# Designing a nanobody against a Rhizobium ACT domain protein

The target is an ACT domain-containing protein from Rhizobium, and the sequence here may be just one domain of it. The site in question combines helical surface, neighbouring loops and a bit of strand.

Target: MSGEHVTAFETRLLDFRTQRTVRGQCFLGGRVISLTRREDFGVAIVELKKLFGEYTIARLPVLAPIPSWSDGAGFVNISRGEDELSVICLRERVPATVKSEGEWACFKVVDPVVFGETGSVLSVVKPVSENGIGVLALSTFNGNYLLVPSRDAAAAVGFITAAGHRVA

Starting nanobody (VHH): EVQLVESGGGQVETGGSLRLSCQASGSTFSNYNAAWFRQRPGKEREFVATINSDGDRITYGSSVKGRFTISRDNAKSTVYLQMNSLKPEDTAVYYCYADGARDVSWGQGTQVTVSS

This is the structural model for those sequences.
């Protein structure tokens, strides 16, 4: 974690999509240059929401076909790695005979993914992890998701909000 | 769906104590983690204390640790916040929070005002 701060920030105006209540506009070159409040120090403040339901992480052999039970409501993450097929979905859909781990609460970062932006996922994960809560982070094209043990979900919300983020 | 109603707020002098209660209904409360949050004037809602469903994991915000105690009575579907050594900066609306597998719920809030 760096303590370096560089105060020259830039963004573009002409966007009627409002910034998060704090405002901000910026120009570059013949454009307006202004500071976004959160990026003055390279750490973004975000909003998270807890998704409905309880999740689990199922493990299948690496060459297994993607199971039909994985598809359904809620967040679904299917990863085929070198050693396994991993499925994250609502726990109620996973058959009892399938090896699975845990009872997880899932949080979605409401703010859209900005490719190339640094620190936003870390800024949420760090306060949770530093306080002894296991956290798993997953990124997709449009979203960042965090999984924490269900028994720790309320504490995780506490630590996330203490770090300045919002939880809906 | 769980419904939460806070009580016990009011006005108290610096150094005093209050005990907040949060009564849950509509679902089996013992399946929920519970917490207290607060919103001070002009500030975002912030974490005060959490207690998991069976009561064996408790956490506190740094500004209240040592002065506030969270507890729960699952037979009565109630969570409590004992607030001691109150300071003017503890003035806020206090919200009860419940977090279960199927839903989350917030109470309507109870005002606590600590006068100098």

Numbering runs sequentially along each chain, with no antibody scheme, and every change is to the binder. All structures and binding effects here are computed predictions, not measurements.

## Across the three CDRs

The starting nanobody has no reliable docked position. The first design, N31->S + A101->G + V104->S, is predicted to bind worse than the start. It trims one side chain in CDR1 and two in CDR3, but neither version settles on the target, so there are no contacts to explain the drop.

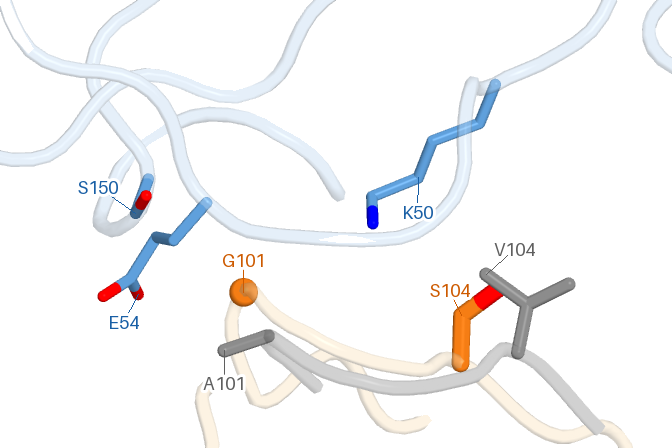
A101->G and V104->S near target K50, E54 and S150, with old side chains gray, new ones orange and target residues blue. Here and below, any dashes link polar atoms that lie close in one sampled model; only those that persist from model to model count as bonds in the text.

Predicted binding is also worse than the start with R57->Y + A101->G + V104->S. Here the same CDR3 changes accompany an aromatic in place of a CDR2 arginine. Placement stays uncertain, leaving the cause unclear.

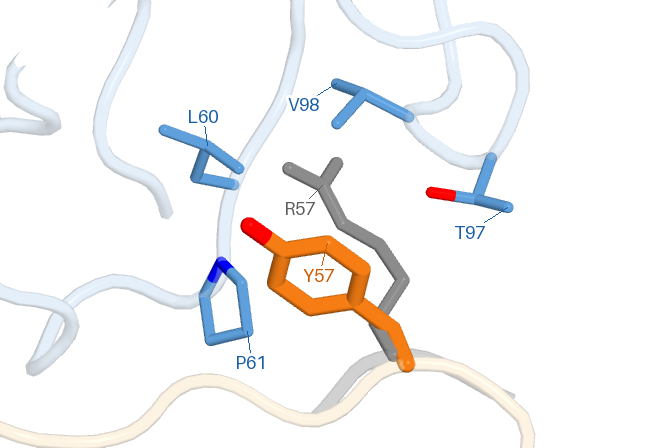
R57->Y, with the old binder laid onto the new pose, near target L60, P61, T97 and V98.

R102->Y, in CDR3, is predicted to bind far better than the start. The nanobody now docks in a defined way, with the tyrosine lying against target F52 and G53 and hydrogen bonding to target E92. A flat ring with a hydroxyl probably suits this spot because it can both cover the loop and reach the acid. This becomes the best design so far.

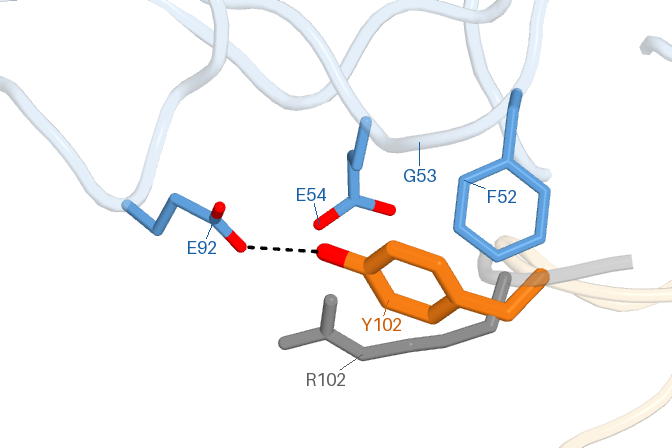
R102->Y beside target F52, G53, E54 and E92.

On that background, N33->F + T59->E + Y97->L is predicted to bind far worse. Previously, binder N33 in CDR1 hydrogen bonds to the backbone of target S150 and rests on R151. Binder T59 in CDR2 meets target F159, and Y97 in CDR3 meets target A154. The variant has no dependable pose. A lost hydrogen bond, a charge beside a hydrophobic patch or the missing ring could each contribute.

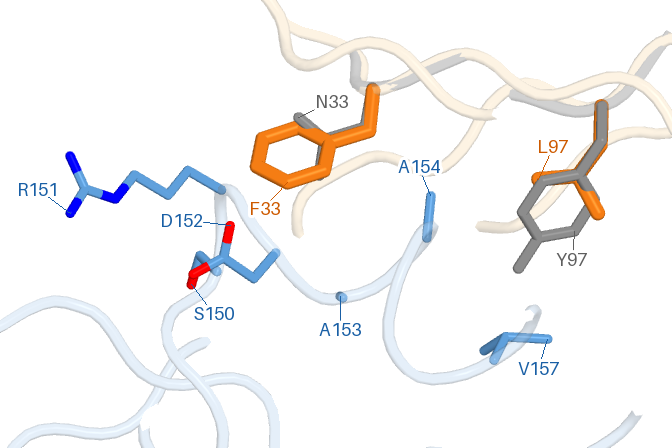
N33->F and Y97->L, laid onto the earlier pose, near target S150, R151, D152, A153, A154 and V157.

N33->E + G100->Y + A101->H likewise gives far worse predicted binding, and the docking becomes uncertain. Besides replacing N33, it enlarges two CDR3 residues that bind through their main chain: G100 hydrogen bonds to target K50, and A101 to the backbone of target G53. Such a close approach may leave little room for rings.

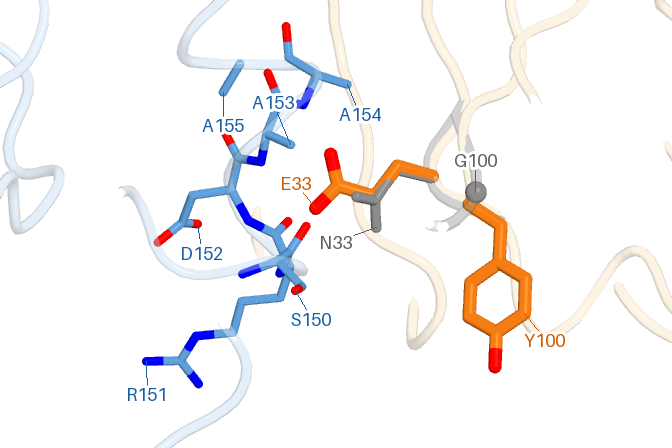
N33->E and G100->Y, laid onto the earlier pose, near target S150, R151, D152, A153, A154 and A155.

## CDR3 and the target loop around G53

Y102->L is predicted to bind worse than the best design so far. The nanobody stays docked, but leucine only grazes target F52 and G53 and cannot hydrogen bond to E92. Binder D99 gains a hydrogen bond to the backbone of target A154, apparently too little to compensate. Hydrophobicity alone seems insufficient at position 102.

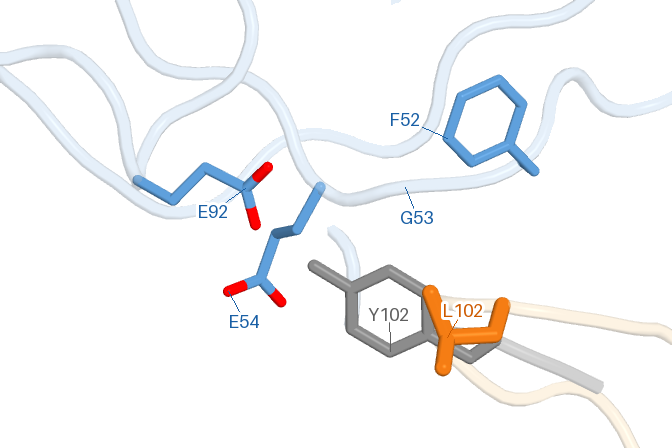
Y102->L beside target F52, G53, E54 and E92.

With A101->Y + Y102->V + V104->L, the prediction is far worse binding and no clear pose. Valine lacks the tyrosine's reach and hydroxyl, while the new ring at 101 may disturb the backbone pairing with target G53. Binder V104 only brushes target K50 beforehand, so it has little contact to lose.

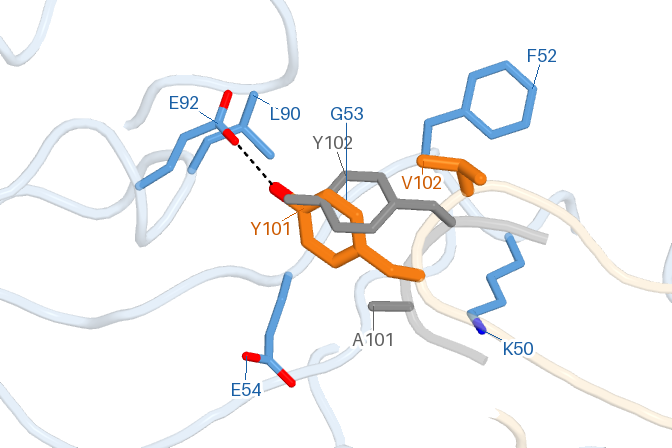
A101->Y and Y102->V near target K50, F52, G53, E54, L90 and E92.

Next, I58->T + D99->R + Y102->P is predicted to bind worse. Binder I58 in CDR2 has no consistent target contact, but D99 forms a salt bridge with target K50, where arginine would bring a like charge. Proline removes the aromatic ring and constrains the loop. Either could explain why this variant cannot be placed reliably.

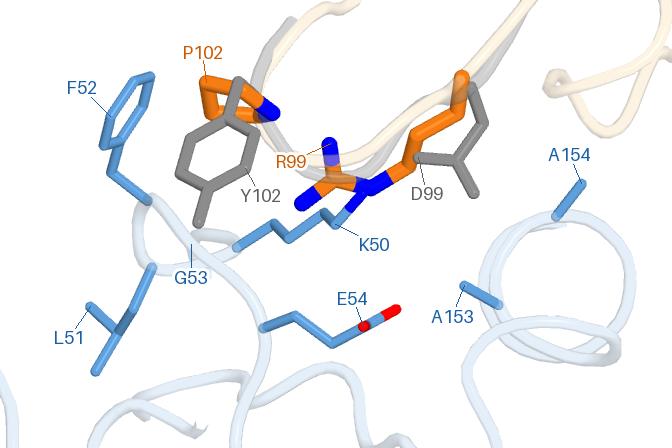
D99->R and Y102->P, laid onto the earlier pose, near target K50, L51, F52, G53, E54, A153 and A154.

## CDR1, CDR2 and the surface around target R151

The single change R57->L is predicted to bind far worse, and the defined pose disappears. Binder R57 forms a salt bridge with target D152 and lies along R151, despite their shared positive charge. Leucine cannot pair with the acid, which suggests that the salt bridge is worth more than the nearby repulsion costs.

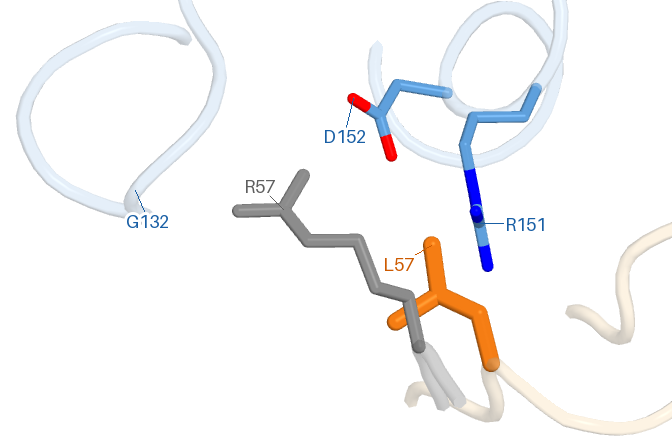
R57->L near target G132, R151 and D152.

Far worse binding is also predicted for N33->Y alone, again without a settled pose. The small amide of asparagine reaches the backbone of target S150 while fitting against R151. Tyrosine can hydrogen bond too, but its hydroxyl sits much farther out, so length and geometry probably matter here.

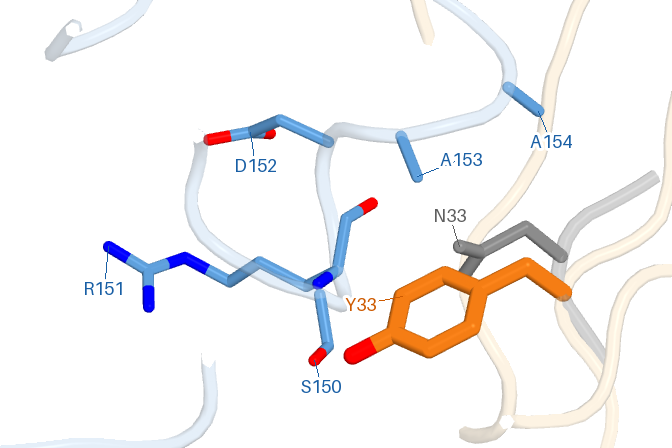
N33->Y near target S150, R151, D152, A153 and A154.

T50->I + T59->F + V104->T is predicted to bind far better than the best design so far. In CDR2, binder I50 keeps the threonine's contacts with target A154 and A155, now with a fully nonpolar side chain. Binder F59 extends beyond target F159 to reach I133 and A155 as well. T104 makes no lasting contact, and binder R57 gains a hydrogen bond to the backbone of target G132.

Fuller coverage of a hydrophobic patch is a plausible explanation, though no change is tested alone. All three are carried forward with Y102 as the new best design so far.

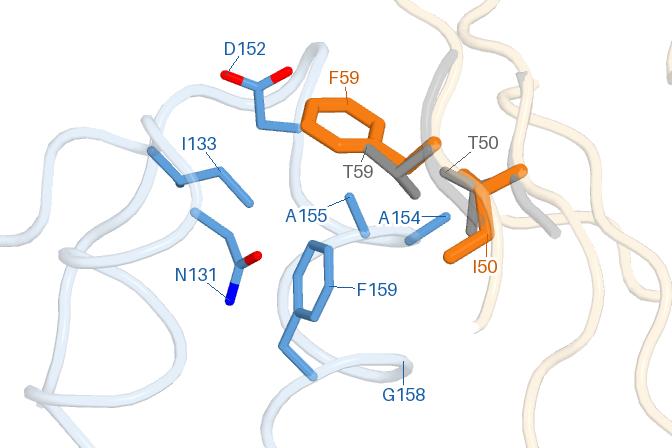
T59->F and T50->I near target N131, I133, D152, A154, A155, G158 and F159.

## Polar contacts and the hydrophobic patch

I50->L + D99->N + Y102->F looks conservative, and it is predicted to bind far worse. Asparagine gives up the charge that pairs with target K50. Phenylalanine keeps the ring that lies on target G53 but lacks the hydroxyl for E92, and leucine alters the shape facing target A154 and A155. No reliable pose remains, and the effects cannot be separated.

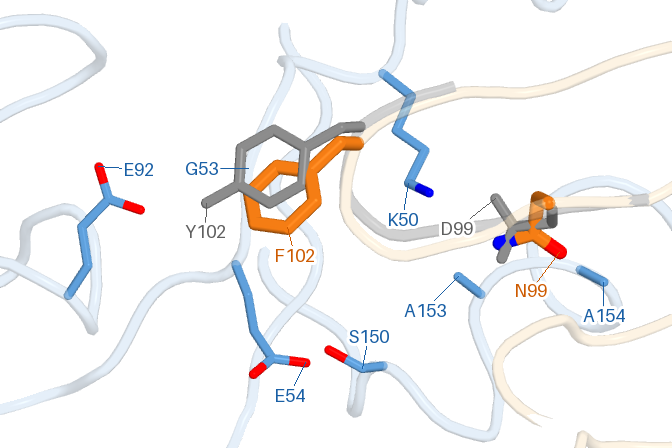
D99->N and Y102->F, laid onto the earlier pose, near target K50, G53, E54, E92, S150, A153 and A154.

For R57->F, predicted binding is far worse and the placement uncertain. The arginine now lies against target R151 and D152, forms the salt bridge with D152 and hydrogen bonds to the G132 backbone. A phenyl ring offers bulk without those polar interactions. Together with the leucine result, this points to a need for arginine's charged end.

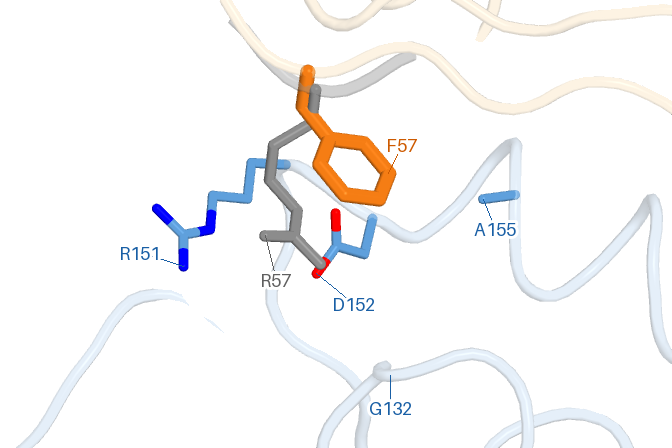
R57->F, laid onto the earlier pose, near target G132, R151, D152 and A155.

Y97->S + D99->A + G100->D is predicted to bind far worse, with no dependable docking. It removes the ring against target A154 and the acid paired with target K50. The new aspartate one position along does not rescue the design, perhaps because it displaces the glycine whose backbone meets that lysine.

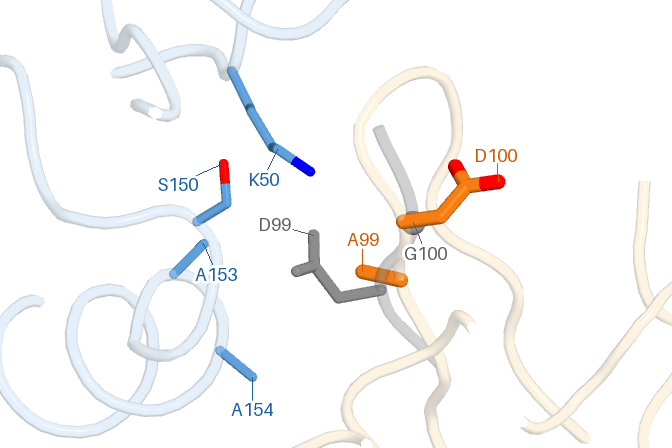
D99->A and G100->D, laid onto the earlier pose, near target K50, S150, A153 and A154.

N33->H + F59->D + G100->M also comes out far worse in predicted binding and loses its defined position. Aspartate puts a charge where binder F59 covers target I133, A155 and F159. Histidine may miss the hydrogen bond to target S150, and methionine may crowd the approach to target K50. Any of these could be responsible.

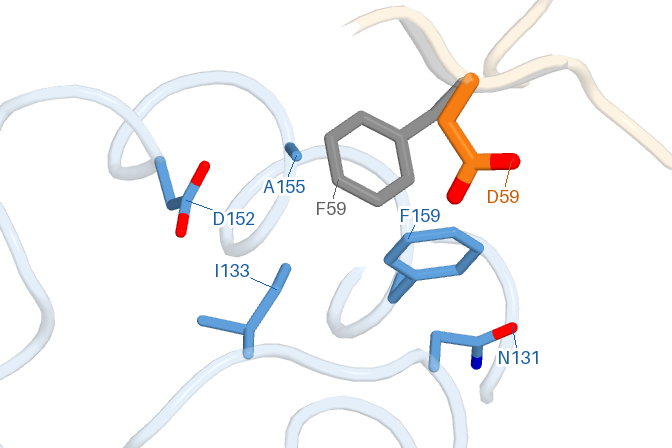
F59->D, laid onto the earlier pose, near target N131, I133, D152, A155 and F159.

## The whole interface

The best design overall carries T50->I + T59->F + R102->Y + V104->T. It is predicted to bind far better than the start, with moderate confidence in the modelled interface.

Final sequence: EVQLVESGGGQVETGGSLRLSCQASGSTFSNYNAAWFRQRPGKEREFVAIINSDGDRIFYGSSVKGRFTISRDNAKSTVYLQMNSLKPEDTAVYYCYADGAYDTSWGQGTQVTVSS

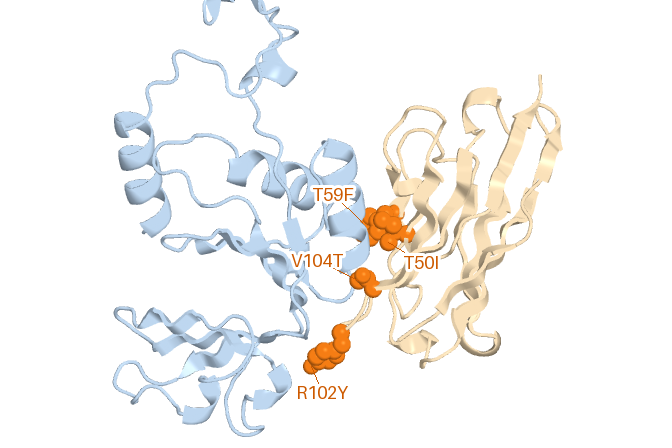
The final complex, with the target pale blue, the binder pale orange and side chains that differ from the start as orange spheres.

The predictions favor a hydrophobic contact area supported by precisely placed polar groups. Single changes give the clearest guidance: tyrosine at binder 102 for target G53 and E92, arginine at 57 for target D152 and G132, and a compact asparagine at 33 for the target S150 backbone.

From combined changes, they favor nonpolar I50 and F59 on the binder, covering target I133, A154, A155 and F159. Binder Y97 adds contact with target A154, and framework F47, never varied, rests on target G158, F159 and A162. In CDR3, they favor an acid at 99 for target K50 and small residues at 100 and 101, whose backbones meet target K50 and G53.

The predictions argue against hydrophobic replacements for binder R57, a bulky ring at 33 and an aliphatic residue at 102. Less certainly, they also disfavor an acid at 59, loss of the acid at 99 and large side chains at 100 or 101.